Designing a nanobody against an ABM domain protein

A phenylalanine on a helix marks this site on an ABM domain-containing protein from Methanobacteriaceae, with a methionine and two glycines nearby and charged residues around them.

Target: MIIVNATITAKPGKRDELISKSQDLIKATRLEPGCISYNLYASTEDEDALVMIEQWENKEVLDTHMQTEHFKAFGVAIGDILAEELGIDLYSAEKV

Starting nanobody: EVQLVESGGGLVQAGGSLRLSCVASGINASLSFMAWYRQPPGNERDWVATIIGRLVTYADSVKGRFTVSRDNAKNTLYLQMNSLEPEDTATYYCWDVLKDIWGQGTLVTVSS

In silico complex, binder last:
Amino acid sequence: MIIVNATITAKPGKRDELISKSQDLIKATRLEPGCISYNLYASTEDEDALVMIEQWENKEVLDTHMQTEHFKAFGVAIGDILAEELGIDLYSAEKV
Amino acid sequence: EVQLVESGGGLVQAGGSLRLSCVASGINASLSFMAWYRQPPGNERDWVATIIGRLVTYADSVKGRFTVSRDNAKNTLYLQMNSLEPEDTATYYCWDVLKDIWGQGTLVTVSS
């Protein structure tokens, strides 16, 4: 199982716009074969900080996800409202 | 504004190698979410590879032959192309996904 923590930092005042622009991505991603879970979370301490926490069956389905039109469209849609580069952390994990 | 310039294309015989460069310049230039596409003559652009942070994904047609790398100090994205085949003939473009900016392309011709 692959776990992804994708850290997303919005420009000041852009958090709700980023959340809104994520909805089509989330809906489409959950329908992809091999997507176990795909959820967006907002920080309770930093109003501009978000994280997408994702679970994928394996690296191959994650690679397929990153070439989908809905993933690319999301990247284009949020590019000018990000304060920082996307932070991507991958883990190979087993549920205990 | 960010600009992307590809270079390193040319004529190469089948089985040969080329390394393409994509140089990003401008205020806030970043290589954090980049892609390589190619456009064969008379066809649409085809996806080749994507890099996000440390993650690289490749089209099946190029896996094992092409390698993406990045030099952040030079703001340069590379595409190392080995074992080239005539069907790899195309104009190659880099794309900054977050800024939705494309380079002008560099032509690769693979002769048999």

All structures and binding effects here come from prediction, not laboratory testing. Residues are numbered sequentially along each chain, not by an antibody scheme. Each round mutates the parent, the best nanobody so far.

1. Problem: What do Leu55→Met and Thr57→His do in CDR2? Solution: The pair is predicted to be strongly deleterious. In the parent, Leu55 rests against the target's Met66 and Leu90, and Thr57 against its Asp63. The variant has no reliable pose, so neither mutation can be singled out. The parent stays.

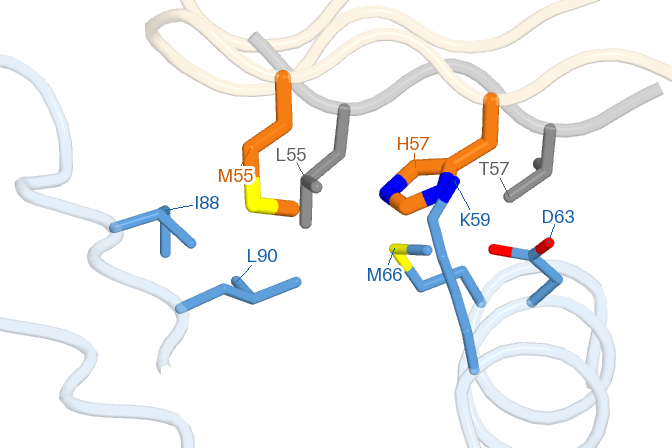
Leu55→Met and Thr57→His near the target's Asp63, Met66 and Leu90, with old side chains gray, new ones orange and target residues blue. The close-ups each come from a single predicted structure, whose polar contacts are dashed; some don't hold up in repeat predictions, and the text doesn't count them.

2. Problem: How do Leu55→Glu in CDR2 and Leu98→Asp in CDR3 fare? Solution: Binding is far less likely, by the model, and both are dropped. Leu55 normally meets the target's Met66 and Leu90, and Leu98 its Gly75, Gly79 and Leu82. No dependable pose emerges, plausibly because charges suit these nonpolar surfaces poorly.

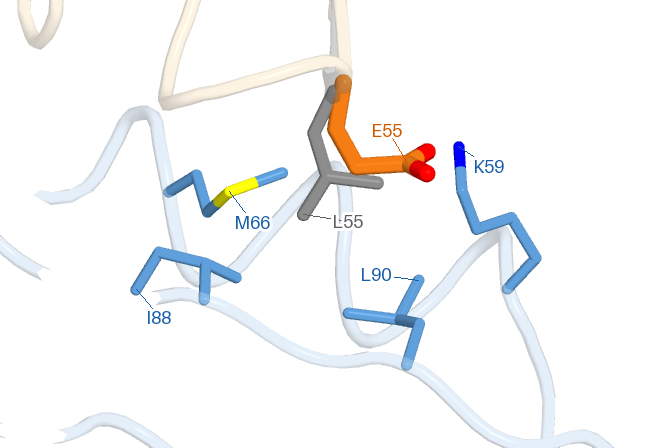
Leu55→Glu, laid onto the parent's pose, near the target's Met66, Ile88 and Leu90.

3. Problem: What follows from Thr57→Lys? Solution: It is predicted to be severely damaging and is discarded. Lysine could in principle pair with the target's Asp63, which threonine touches, yet the model cannot place the nanobody with confidence. A long side chain may not fit here.

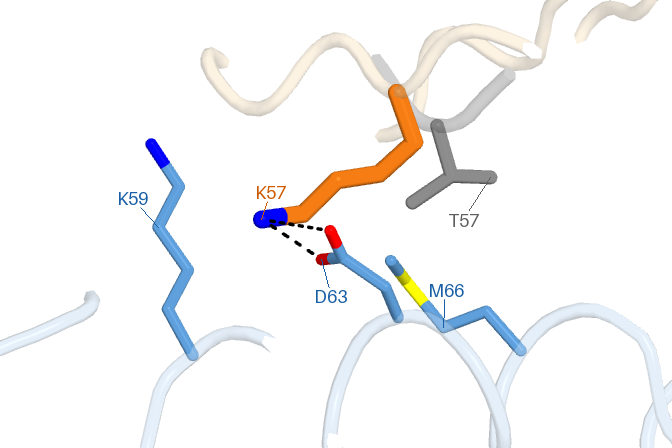
Thr57→Lys near the target's Lys59, Asp63 and Met66.

4. Problem: What follows from Thr57→Ser? Solution: This is predicted to be beneficial and gives the new parent. Serine keeps the contact with the target's Asp63, adds a hydrogen bond to it and reaches Met66. The nanobody's Lys63 also gains a salt bridge to that aspartate. Shedding a methyl group may allow a closer fit.

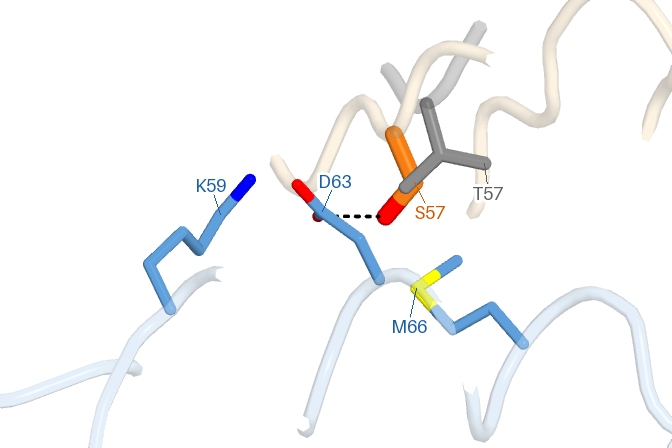
Thr57→Ser near the target's Lys59, Asp63 and Met66.

5. Problem: What does Val97→Ala do in CDR3? Solution: The model makes binding less likely, so valine stays. Valine lies against the target's Gly75, whereas alanine only grazes Gly75 and Val76, although the nanobody's Ile52 gains contact with Met66. Glycine has no side chain, so the nanobody probably must supply the bulk.

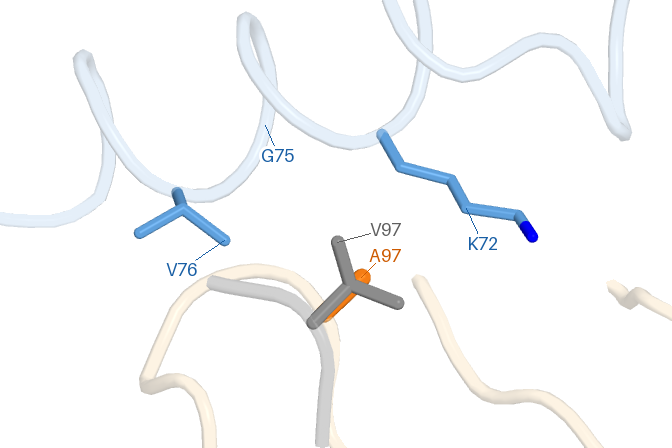
Val97→Ala near the target's Lys72, Gly75 and Val76.

6. Problem: How does Ser30→Arg fare in CDR1? Solution: It is predicted to be neutral and is not kept. Serine hardly reaches the target's Glu85, while arginine leans on it and forms a salt bridge. Competition from water may make this pairing worth little.

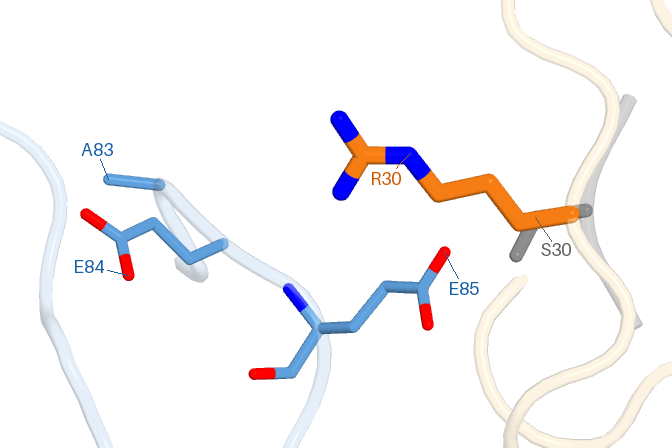
Ser30→Arg near the target's Ala83, Glu84 and Glu85.

7. Problem: What comes of Ile52→Val in CDR2 with Val97→Ile in CDR3? Solution: The pair is predicted to be advantageous, and both carry forward. Ile52 touches the target's Leu86 and Ile88, whereas valine meets Met66, Phe71 and Ile88. Ile97 covers Gly75 as valine does. Nonpolar surfaces may fit together better, but the credit cannot be divided.

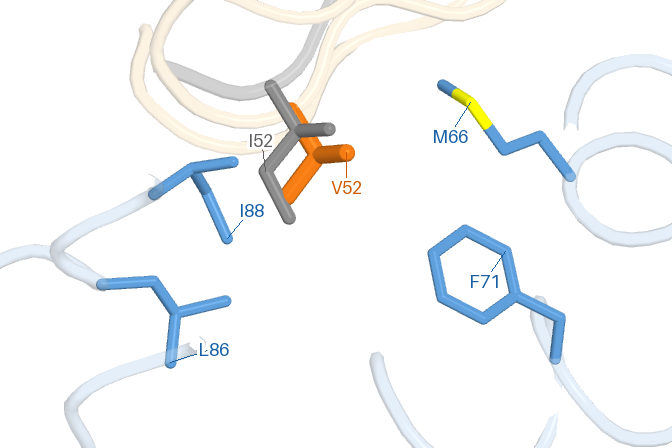
Ile52→Val near the target's Met66, Phe71, Leu86 and Ile88.

8. Problem: What about Val56→Thr in CDR2 with Leu98→Gln? Solution: Together they are predicted to be highly deleterious, leaving the parent unchanged. Position 56 keeps its backbone hydrogen bond to the target's Lys59. Gln98 still touches Gly75 and Gly79 but loses Leu82, a likely cost that a new salt bridge from the nanobody's Arg70 to the target's Glu85 does not offset.

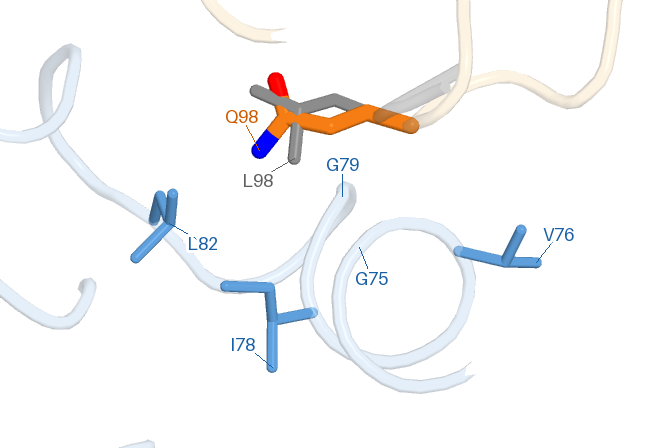
Leu98→Gln near the target's Gly75, Gly79 and Leu82.

9. Problem: How do Trp95→Tyr and Asp100→Tyr affect CDR3? Solution: By the model, the variant is much less likely to bind, and it is set aside. The parent's Trp95 lies on the target's Lys72 and Val76, and Asp100 on Val76. With no trustworthy pose for the variant, the cause remains unclear.

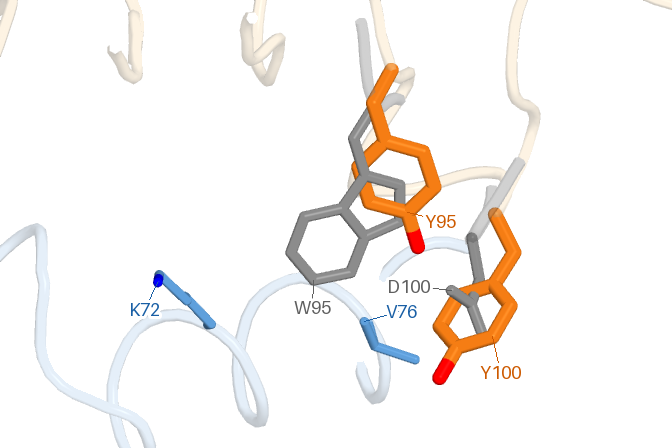
Trp95→Tyr and Asp100→Tyr near the target's Lys72 and Val76.

10. Problem: What does Thr50→Ile do in CDR2? Solution: It is predicted to be tolerated, without gain, so threonine stays. Isoleucine extends the contact from the target's Met66 to Phe71 and Lys72. However, the nanobody's Val56 loses its hydrogen bond and its Lys63 the salt bridge, so the effects may cancel.

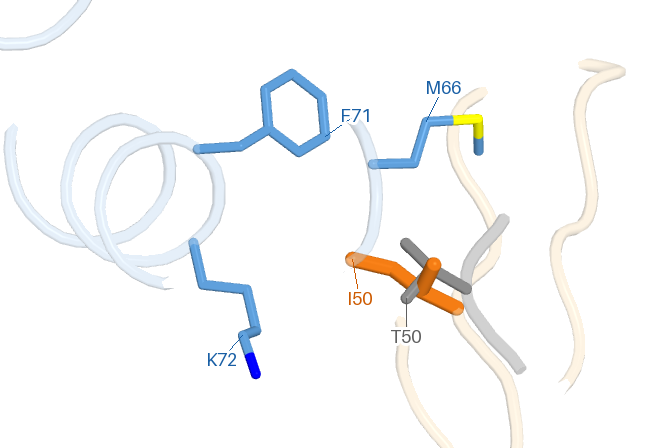
Thr50→Ile near the target's Met66, Phe71 and Lys72.

11. Problem: What comes of Phe33→Trp in CDR1 with Ser57→Ala? Solution: The model predicts a benefit, and this becomes the parent. Tryptophan keeps the target's Phe71 and Gly75 and adds Phe74 and Leu86. Alanine still touches Asp63 and Met66, though serine's hydrogen bond and the nanobody's Lys63 salt bridge disappear. Broader aromatic contact may outweigh these losses, but neither mutation is tested alone.

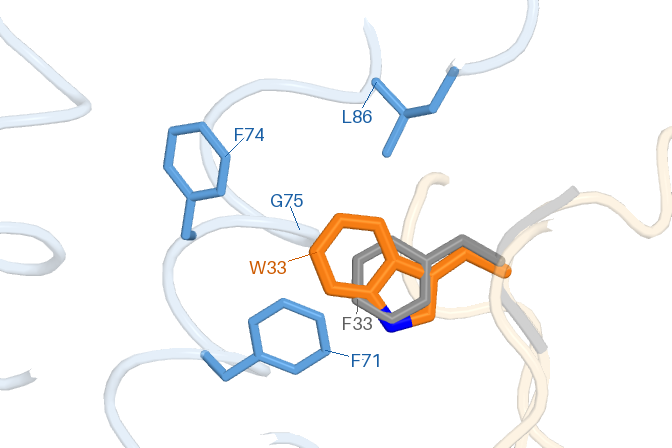
Phe33→Trp near the target's Phe71, Phe74, Gly75 and Leu86.

12. Problem: How do Ser32→Ala and Trp33→Phe fare in CDR1? Solution: They are predicted to be damaging and are not adopted. Alanine meets the target's Glu85 as serine does, but phenylalanine gives up Phe74 and Leu86. Elsewhere, the nanobody's Val52 leaves Met66, while its Thr50 hydrogen-bonds to the Met66 backbone and its Ile97 reaches Lys72. The result supports the larger ring without isolating it.

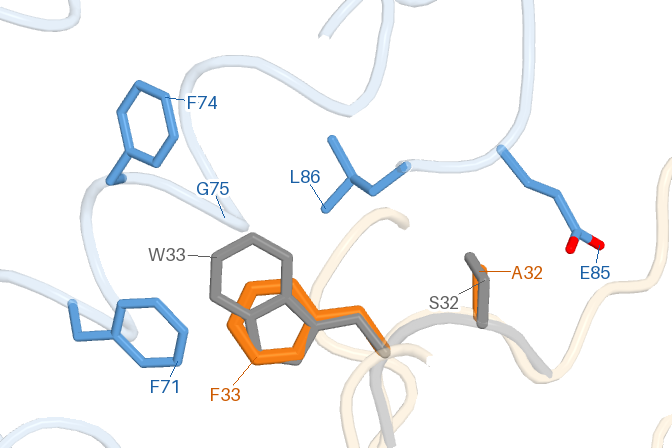
Ser32→Ala and Trp33→Phe near the target's Phe71, Phe74, Glu85 and Leu86.

13. Problem: What does Val56→Thr do alone? Solution: The predicted effect is neutral, and valine remains. Valine only brushes the target's Lys59, Asp63 and Met66, while threonine makes a backbone hydrogen bond to Lys59. Valine makes that bond in an earlier parent too, suggesting the side chain matters little.

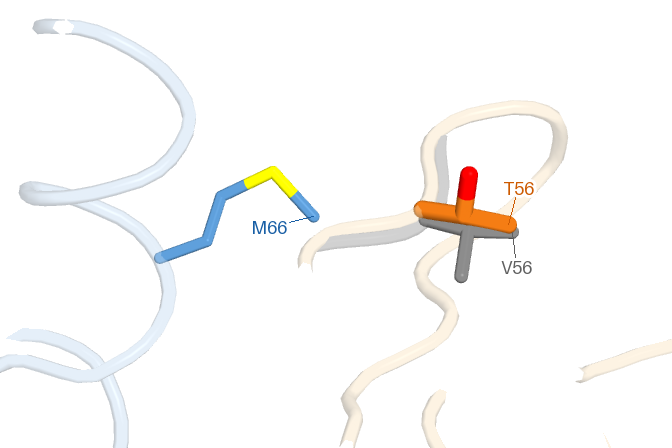
Val56→Thr near the target's Met66.

14. Problem: What does Leu98→Gln do alone? Solution: It is predicted to be deleterious, so leucine stays. Glutamine holds the target's Gly79 but loses Gly75 and Leu82, probably because its polar amide suits this patch poorly. It likely contributes to the larger drop in round 8, though the parents differ.

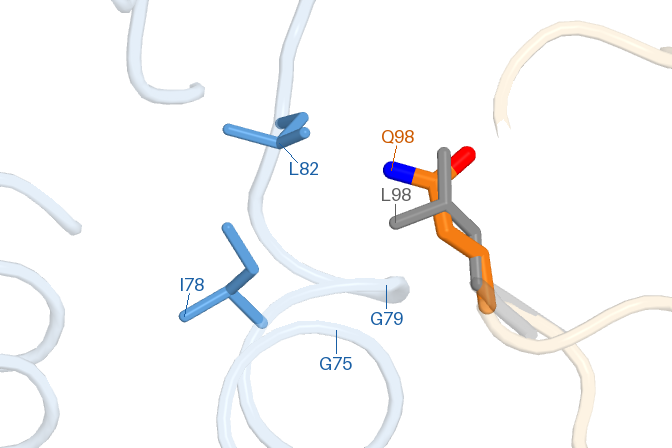
Leu98→Gln near the target's Gly75, Gly79 and Leu82.

15. Problem: What about Ser32→Arg in CDR1 with Arg54→Met in CDR2? Solution: Binding becomes less likely, by the model, and neither is kept. Arg32 touches the target's Glu85, like serine, without forming a salt bridge. Met54 only skims Ile88, which Arg54 rests against. That looser contact may matter, but the two effects are not separated.

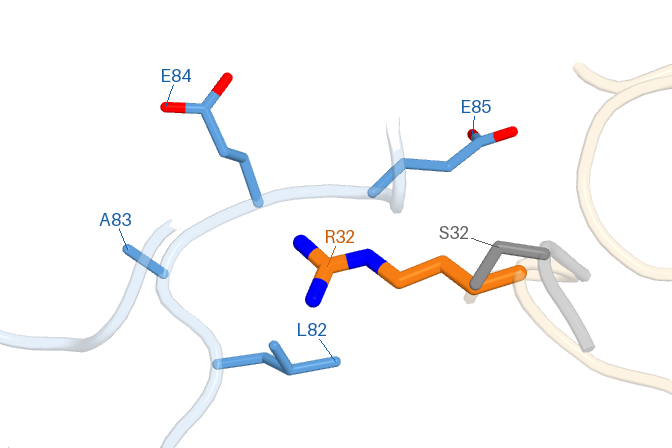
Ser32→Arg near the target's Leu82, Glu84 and Glu85.

16. Problem: How does Ser30→Arg fare with Leu55→Trp? Solution: The combination is predicted to be damaging, and the parent stands. Arg30 moves against the target's Glu85. Trp55 keeps Met66 and Leu90 and trades Ile88 for Leu62 and a hydrogen bond to Asp63, while the nanobody's Thr50 gains Met66. Since Ser30→Arg is neutral in an earlier parent, the bulky tryptophan is the likelier cause.

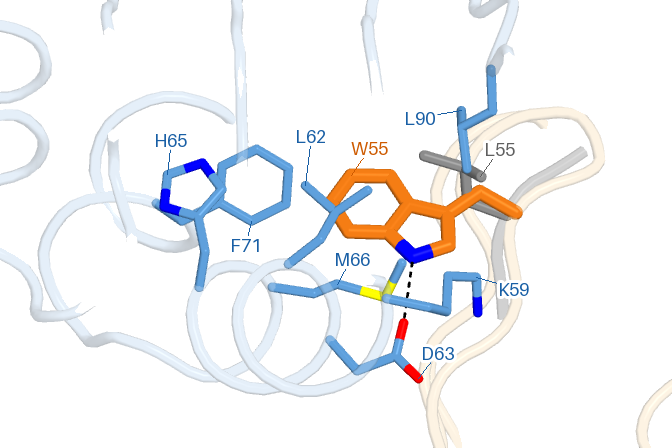
Leu55→Trp near the target's Leu62, Asp63, Met66 and Leu90.

The best design comes from round 11 and carries Phe33→Trp, Ile52→Val, Thr57→Ala and Val97→Ile. It is predicted to be far more likely to bind than the starting nanobody, with a confidently modelled interface.

Final nanobody: EVQLVESGGGLVQAGGSLRLSCVASGINASLSWMAWYRQPPGNERDWVATIVGRLVAYADSVKGRFTVSRDNAKNTLYLQMNSLEPEDTATYYCWDILKDIWGQGTLVTVSS

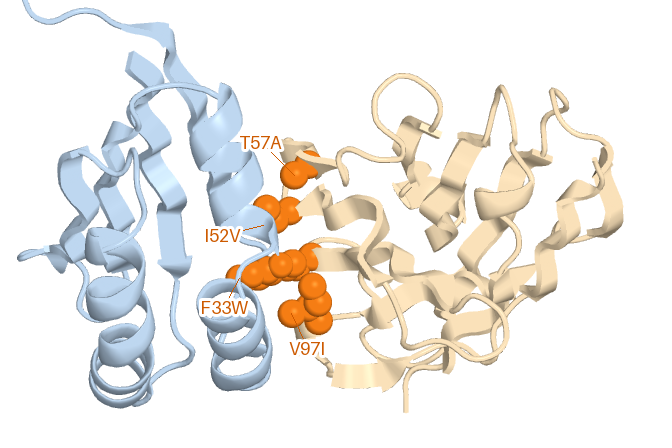
The final complex, with the target pale blue, the nanobody pale orange and side chains that differ from the start as orange spheres.

The predictions favor close nonpolar contact on this target. The nanobody's Trp33 spans the target's Phe71, Phe74, Gly75 and Leu86, while medium aliphatic side chains, Val52 and Leu55, meet around the target's Met66. Position 57 favors a small residue, serine or alanine, beside the target's Asp63. Branched hydrophobic residues at 97 and 98 cover the target's helical glycines and Leu82. The nanobody's Tyr37 and Trp95 engage the target's Lys72, its Trp47 meets Gln67, its Arg54 meets Ile88 and its Asp100 meets Val76, though none is tested alone.

The predictions argue against lysine at nanobody position 57, alanine at 97 and polar residues at 98. Less certainly, they disfavor charge or extra bulk at 55 and paired tyrosines at 95 and 100. An added salt bridge to the target's Glu85 brings no predicted gain by itself.